Client: What part of the target does this nanobody cover?

Consultant: It lies across a sheet of strands and the neighboring helical residues of a DUF1433 domain-containing protein from the Bacillus cereus group. That surface mixes exposed aromatic rings with serines and charged side chains. All structures and outcomes here are model predictions, and none comes from an experiment.

Client: Here is the target sequence: MNNKTNEEKEIVAKAEEVTIKYFKEREELDVVITGHEFSPNDFQTVFIDGHVKGDKSKTFGVGIEYGGGEYNISSRSYSKSLKLKE

And here is the starting nanobody: QVQLVESGGGLVQPGGSLRLSCAASRSDSLGDYTGWYRQAPGKERESVASHIFANFIYYADSVKGRFTISRDNAKNTVYLQMNSLKPEDTAVYYCTTIERGSRDESWGQGTQVTVSS

Folding the sequences together gives this model.
Amino acid sequence: MNNKTNEEKEIVAKAEEVTIKYFKEREELDVVITGHEFSPNDFQTVFIDGHVKGDKSKTFGVGIEYGGGEYNISSRSYSKSLKLKE
Amino acid sequence: QVQLVESGGGLVQPGGSLRLSCAASRSDSLGDYTGWYRQAPGKERESVASHIFANFIYYADSVKGRFTISRDNAKNTVYLQMNSLKPEDTAVYYCTTIERGSRDESWGQGTQVTVSS
């Protein structure tokens, strides 16, 4: 049980790092992370929630897939006021 | 939820190949993410391959160079080409997707792949 909690903390930390890098490098945005949510059913994904730095109305939630040895952004949800590259 | 239907599983000798298919229920229902997972008896389900937005593709280390994921948007279908199959690849294979704007994954019912000499 304690090992699973520590493992989850490590997953979240890496997923947050990947999320910040994604927004910085691909979308040219600085972001603030506000939370996370693990997917159920052994769907090896954690969702990272946040908003654009300086604009709490520009929100996002991105899925980070972690089960294959790398951490990869896999899905995106975002508010209408936020425009992301296709 | 999207309904996903897998096909193409079966029994194959080591070193053989199989191509799995996953057809989605609606022509626009595969979202940013499509992927393949597998579950062997007594093991947790694990990610095998992922196809995500902007045509990025990711593989588990255990299948890199042997498996290829692809997507045919005209057929609303995702494929997993599995080459150089090993007994360790024996599992039920599931396709999965997340619809655009959703966090809820959809799963197929799975197709059995058995690699046995």

Numbering runs sequentially along each chain, with no antibody scheme. The starting nanobody is the working design until a variant beats it. Is Phe53→Tyr likely to make it stickier toward the target?

Consultant: No, likely far less sticky. Phe53, in the binder's CDR2, nestles against the target's Tyr22, Ile73, Ser74 and Arg76. With tyrosine there, no reliable binding arrangement emerges. The swap adds only a hydroxyl, so I infer that this niche has trouble accommodating extra length or polarity at the ring's tip.

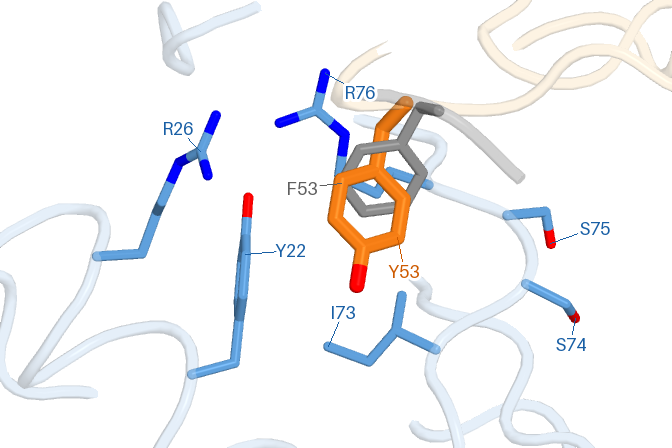
Phe53→Tyr, with the old side chain gray, the new one orange and target residues, including Tyr22, Ile73 and Arg76, blue. Throughout, dashed lines are the polar contacts of just the one model drawn; the text counts only contacts that most of the models share.

Client: How is binding affected by Ser102→Leu?

Consultant: Very negatively, the prediction says. Ser102 in CDR3 only grazes the target's Ser77, yet the leucine variant cannot be placed on the target with confidence. So faint a contact doesn't explain so large a loss.

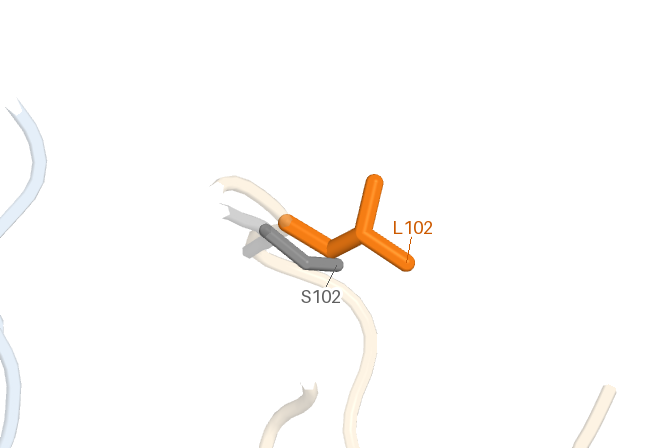
Ser102→Leu, with no target residue near enough to draw.

Client: Good or bad for binding: Asp32→Glu/Tyr33→Thr?

Consultant: Predicted to be very bad. In CDR1, Asp32 forms a salt bridge with the target's Arg76, while Tyr33 rests against target Phe43 and Ser74 and hydrogen-bonds to Glu65. Glutamate carries the same charge farther out, and threonine gives up the ring. The modelled complex becomes uncertain, and this variant cannot divide the blame.

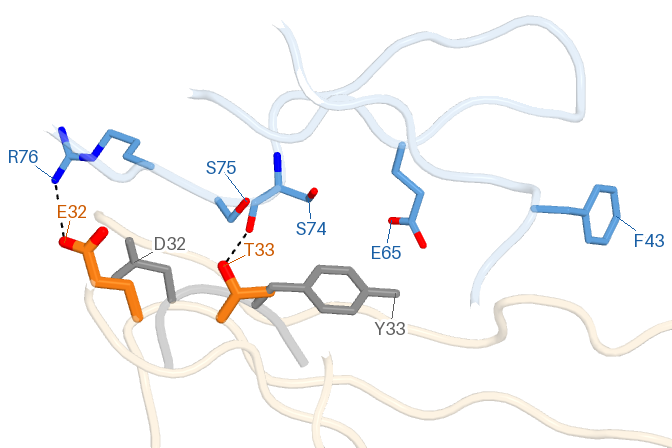
Asp32→Glu/Tyr33→Thr beside target Phe43, Glu65, Ser74 and Arg76.

Client: Does the Ile52→Ser variant still hold onto the target as well as before?

Consultant: No, it is expected to hold on far less well. Ile52 in CDR2 leans on the target's Ser74, and the variant has no dependable fit. Serine may simply be too short to cover that part of the strand.

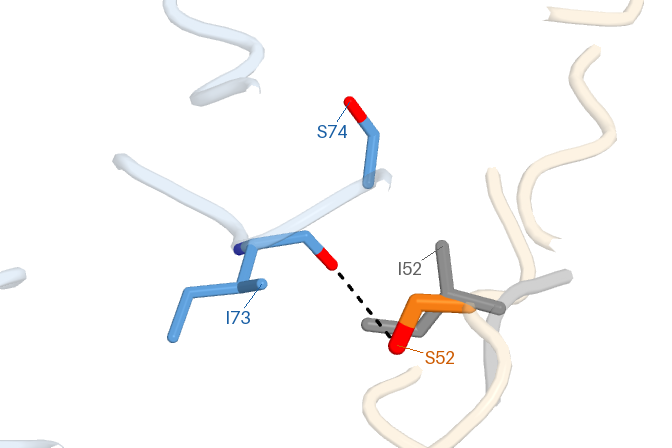
Ile52→Ser beside target Ile73 and Ser74.

Client: Tighter or looser binding after Phe53→Tyr/Gly101→Leu?

Consultant: Much looser, as modelled. Phe53 starts in its niche by target Tyr22, and Gly101 in CDR3 just brushes target Arg76 and Ser77. The variant's contacts are too uncertain to read. Tyrosine at 53 is already damaging alone, so all we learn about the leucine is that it offers no rescue.

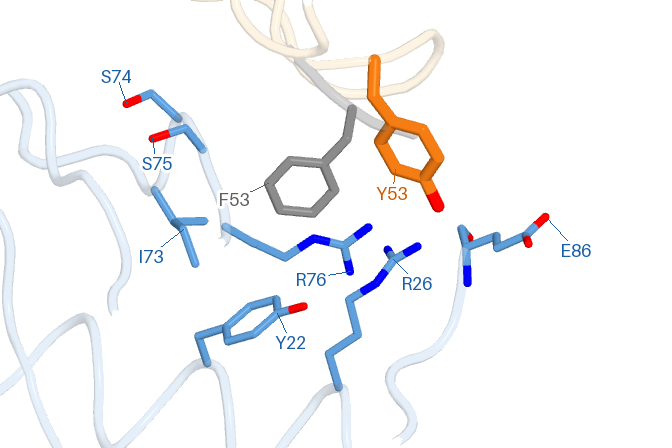
Phe53→Tyr in the double variant, overlaid on the working design's pose near target Tyr22, Ile73 and Arg76.

Client: Assume Phe53→Asp is introduced. Is binding predicted to drop?

Consultant: Yes, predicted to drop steeply. Aspartate might look like a partner for the target's Arg76, but no convincing complex results. Together with the tyrosine swap, this suggests that the niche by target Tyr22 and Ile73 prefers a wholly nonpolar ring.

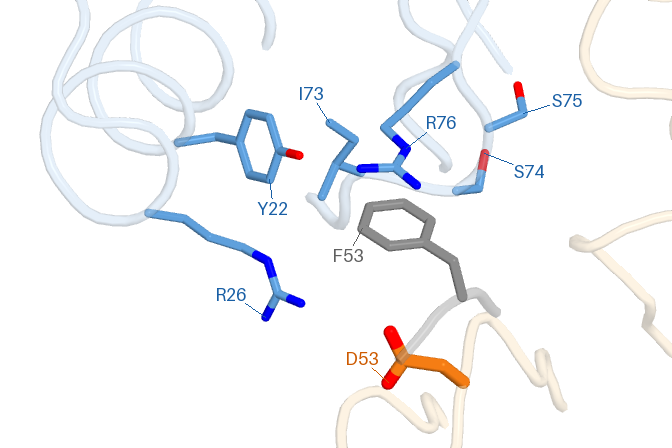
Phe53→Asp, overlaid on the working design's pose near target Tyr22, Arg26, Ile73 and Arg76.

Client: Is Tyr33→Phe likely to make the binder stickier?

Consultant: No, likely much less sticky. The ring that meets target Phe43 and Ser74 remains, but the hydroxyl that bonds to target Glu65 is gone, and the binder's placement becomes doubtful. That hydroxyl appears to matter in this design.

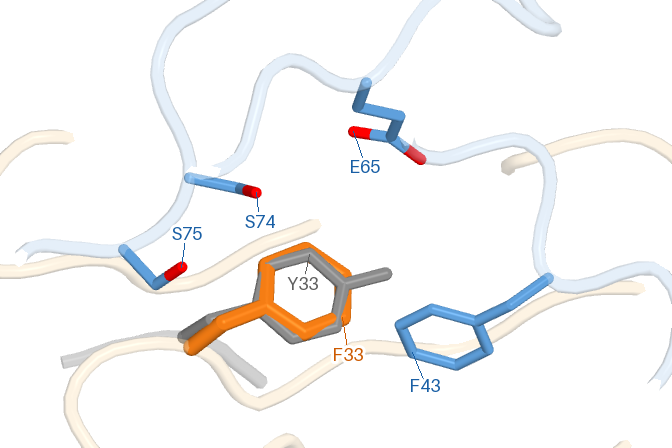
Tyr33→Phe beside target Phe43, Glu65 and Ser74.

Client: How does Tyr58→Asn affect binding?

Consultant: Negatively, by prediction. Tyr58 in CDR2 lies against the target's Asn72. The new asparagine keeps that contact and adds a hydrogen bond to it. Presumably a bond that water could equally supply doesn't repay the loss of a broad ring.

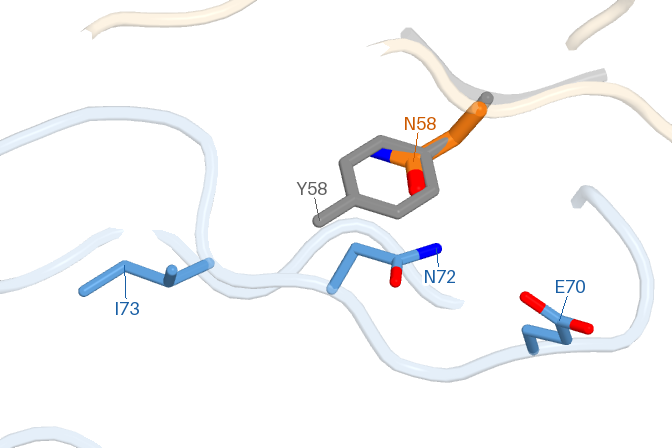
Tyr58→Asn beside target Glu70, Asn72 and Ile73.

Client: Is Gly101→Leu/Glu105→Ile good or bad for binding?

Consultant: Very bad, as computed. In CDR3, Gly101 skims target Arg76 and Ser77, while Glu105 hydrogen-bonds to target Asn41 and touches Phe43. The variant has no trustworthy placement. Replacing glycine can restrict a loop's shape, but neither swap is isolated here.

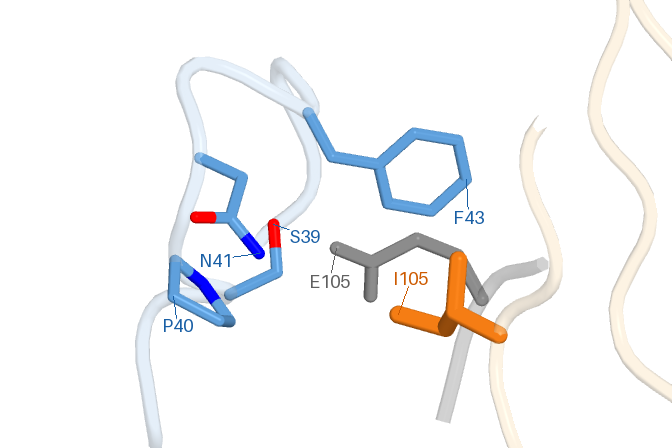
Glu105→Ile in the double variant, overlaid on the working design's pose near target Pro40, Asn41 and Phe43.

Client: Does the Tyr33→Ser variant hold on as well as the working design?

Consultant: No, its predicted hold is far weaker, and its position on the target is unresolved. Serine has a hydroxyl, but probably cannot cover target Phe43 or reach Glu65. With the threonine and phenylalanine variants, this suggests that position 33 needs the whole tyrosine.

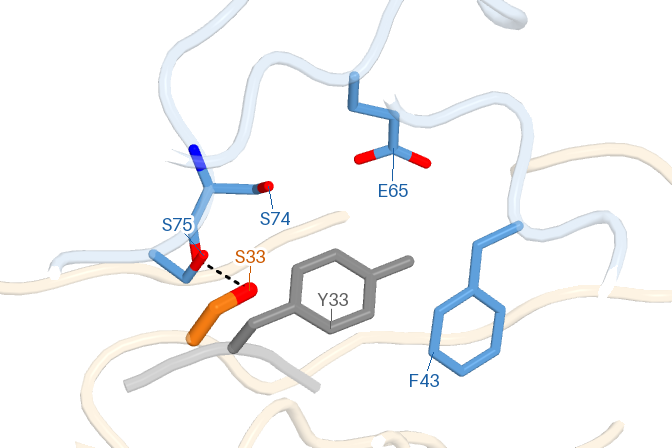
Tyr33→Ser beside target Phe43, Glu65 and Ser74.

Client: Tighter or looser after Glu105→Gln?

Consultant: Far looser, in the prediction. Glutamine is about the size of glutamate and could in principle still bond to target Asn41 and touch Phe43, yet no credible complex appears. The contacts leave this unexplained.

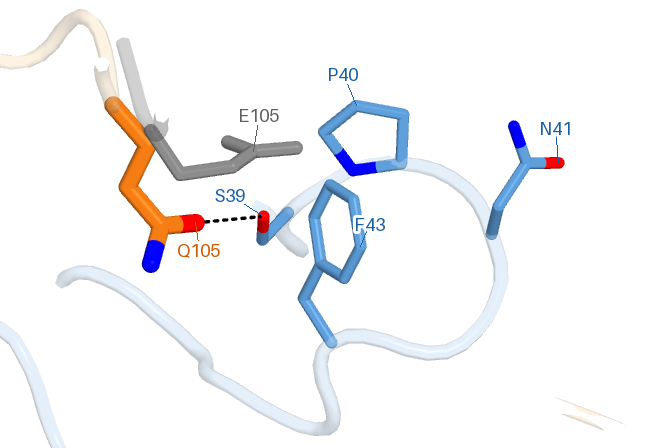
Glu105→Gln beside target Pro40, Asn41 and Phe43.

Client: Suppose Asp32→Leu/Ile98→Val goes in. Is binding predicted to drop?

Consultant: Yes, a large drop is predicted, with no well-defined binding geometry. Leucine cannot keep Asp32's salt bridge to target Arg76, and valine trims the CDR3 side chain that sits on target Phe43 and Phe47. The lost charge is a plausible cause, though the swaps come together.

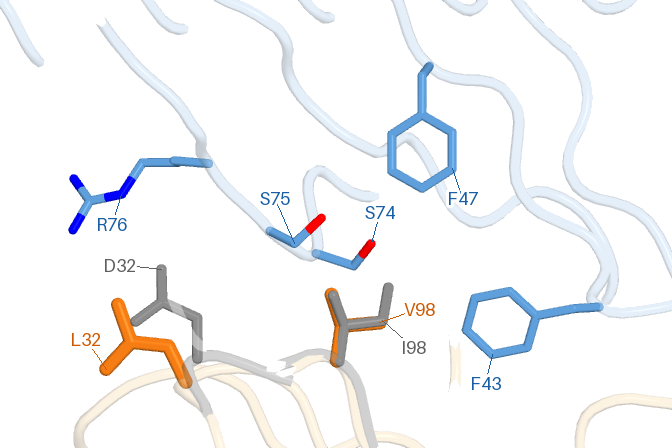
Asp32→Leu/Ile98→Val, overlaid on the working design's pose near target Phe43, Phe47 and Arg76.

Client: Is Ile98→Val/Glu105→Ile likely to make the binder stickier?

Consultant: Yes, likely stickier, and this becomes the working design. Val98 keeps the contacts with target Phe43 and Phe47 and adds Ser75. Ile105 gives up the hydrogen bond to target Asn41 and settles against Pro40 and Phe43. Elsewhere, binder Asp32 gains a hydrogen bond to the backbone of target Arg76, while binder Phe53 loses touch with target Ser74.

Branched nonpolar side chains plausibly suit this patch of rings, but neither swap can take the credit alone. Each also appears in a losing pair, so a poor double variant need not condemn both its parts.

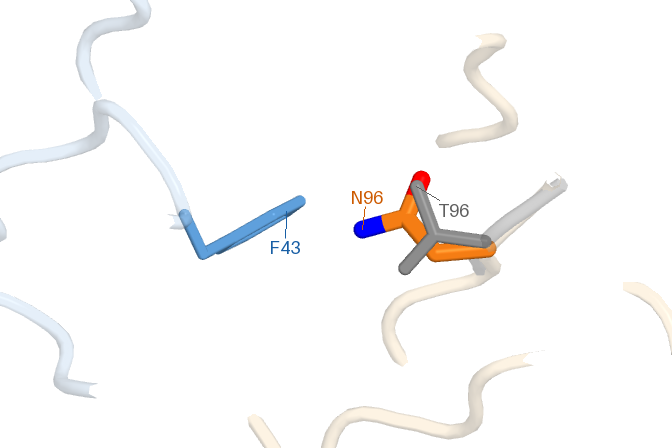
Ile98→Val/Glu105→Ile beside target Pro40, Phe43, Phe47 and Ser75.

Client: How is binding affected by Thr96→Ser?Consultant: Very negatively, by prediction. Thr96 in CDR3 now only grazes target Phe43, as does the serine, and binder Ile105 loses its contact with target Pro40. These small shifts don't account for the size of the loss.

Client: And Thr96→Asn, which belongs just before the Ile98→Val/Glu105→Ile pair and is made on the starting nanobody?

Consultant: That is predicted to bind far worse than the start, so it is not carried forward. There Thr96 rests on target Phe43, and the asparagine variant has no reliable fit. Both replacements lack threonine's methyl group, which may help shape the base of CDR3. The working design remains the one with Val98 and Ile105.

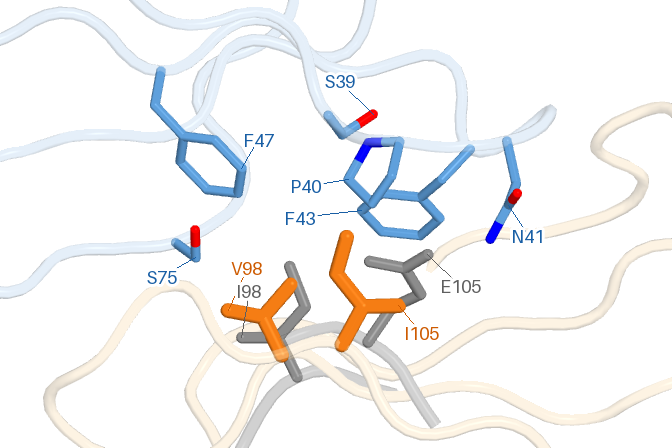
Ile98→Val/Glu105→Ile beside target Pro40, Phe43, Phe47 and Ser75 is shown here, whereas the preceding close-up, despite its caption, shows Thr96→Asn overlaid near target Phe43.

Client: Good or bad for binding: Ile52→Lys?

Consultant: Predicted to be very good, and the swap joins the working design. Lysine keeps the contact with target Ser74 and reaches Glu65, lying along it and forming a salt bridge. Its length, which serine lacks, probably preserves packing while delivering a complementary charge.

Binder Phe53 regains target Ser74 and adds a backbone hydrogen bond with it, and framework Tyr37 bonds to the backbone of target Asp42. Binder Ser50 loses its bond to target Glu65, and Ile105 its contact with target Pro40, so neither seems essential.

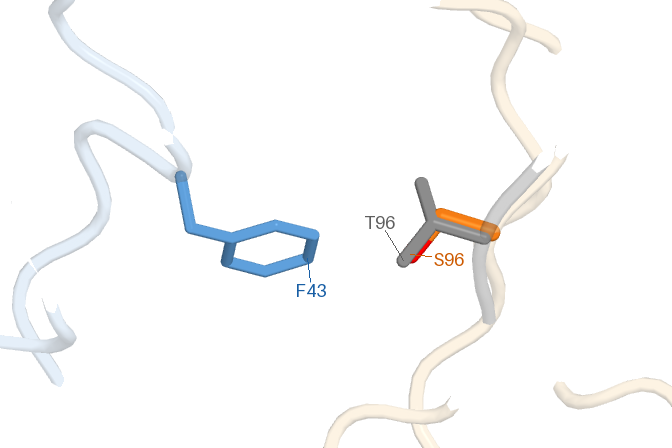
For comparison, Thr96→Ser beside target Phe43.



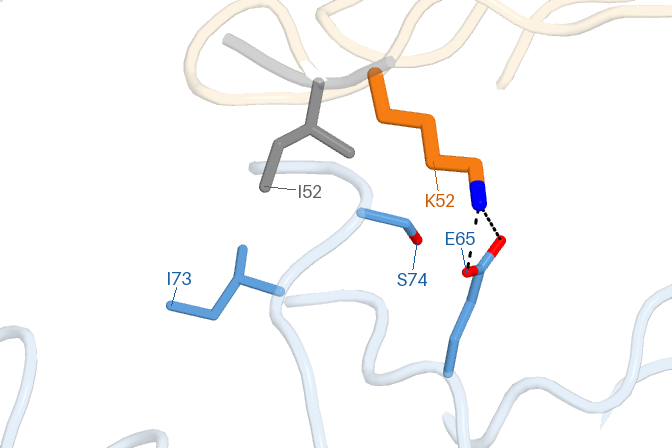
Ile52→Lys beside target Glu65, Ile73 and Ser74.

Client: Does the Asp32→Glu/Lys52→Arg variant still hold on as well?

Consultant: No, it is expected to hold on far less well. The charges that pair with target Arg76 and Glu65 are both retained, yet the complex becomes uncertain. Reach and shape may matter as much as charge, though either swap could be responsible.

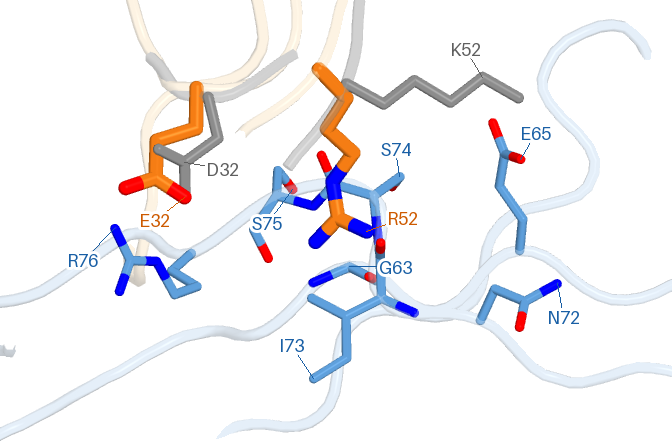
Asp32→Glu/Lys52→Arg, overlaid on the working design's pose near target Glu65, Ser74 and Arg76.

Client: Tighter or looser after Ile105→Thr?

Consultant: Much looser, as modelled. Ile105 now touches target Phe43 and Phe47, while threonine reaches only Phe43. Binder Tyr37 and Glu99 lose hydrogen bonds to the target, and new ones from Tyr33 and Ser50 don't compensate. A smaller, more polar side chain probably covers the rings less well.

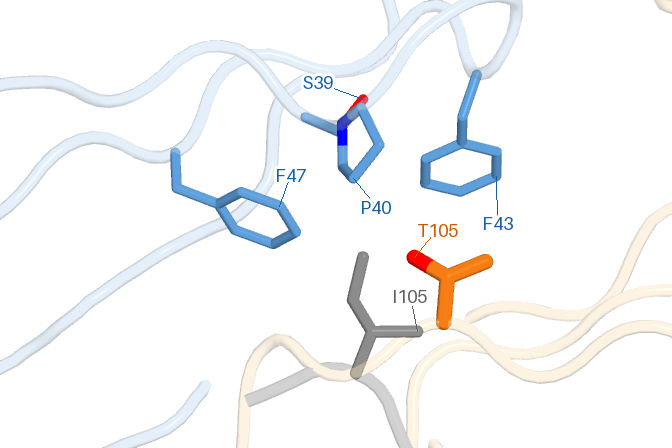
Ile105→Thr beside target Pro40, Phe43 and Phe47.

Client: Which design comes out best overall?

Consultant: The one carrying Ile52→Lys/Ile98→Val/Glu105→Ile. It is predicted to bind far better than the start, with a confidently modelled interface. Its sequence is: QVQLVESGGGLVQPGGSLRLSCAASRSDSLGDYTGWYRQAPGKERESVASHKFANFIYYADSVKGRFTISRDNAKNTVYLQMNSLKPEDTAVYYCTTVERGSRDISWGQGTQVTVSS

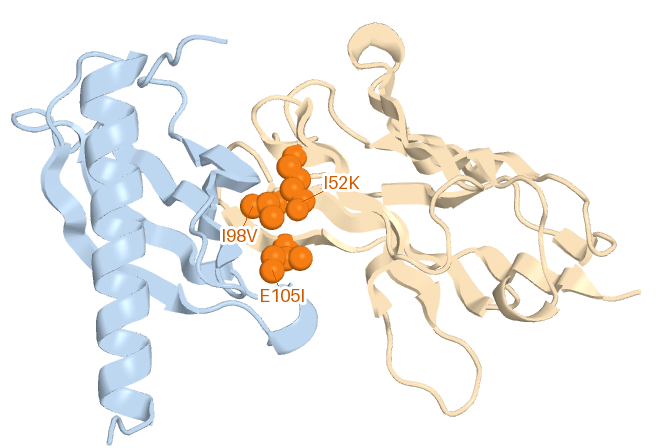
The final complex, with the target pale blue, the binder pale orange and the side chains that differ from the start as orange spheres.

Client: So what does this target want from a binder?

Consultant: The predictions favor nonpolar cover for target Phe43 and Phe47. Binder Val98 and Ile105 touch both, and Tyr33, Tyr37 and Trp107 also surround Phe43. They favor phenylalanine at binder position 53, beside target Tyr22 and Ile73. Around these patches they favor matched charges: binder Asp32 with target Arg76, Lys52 with target Glu65, Arg45 with target Asp42, and Arg103 with target Glu37 and Asp49.

They also favor keeping binder Thr96 and Tyr33, although the tyrosine's bond to target Glu65 is absent from the final design. They argue against polar replacements at 53, serine at 52, asparagine at 58, glutamine or threonine at 105, and leucine at 102 and possibly 101. Even swaps that preserve a salt bridge's charge deserve caution when they lengthen the side chain.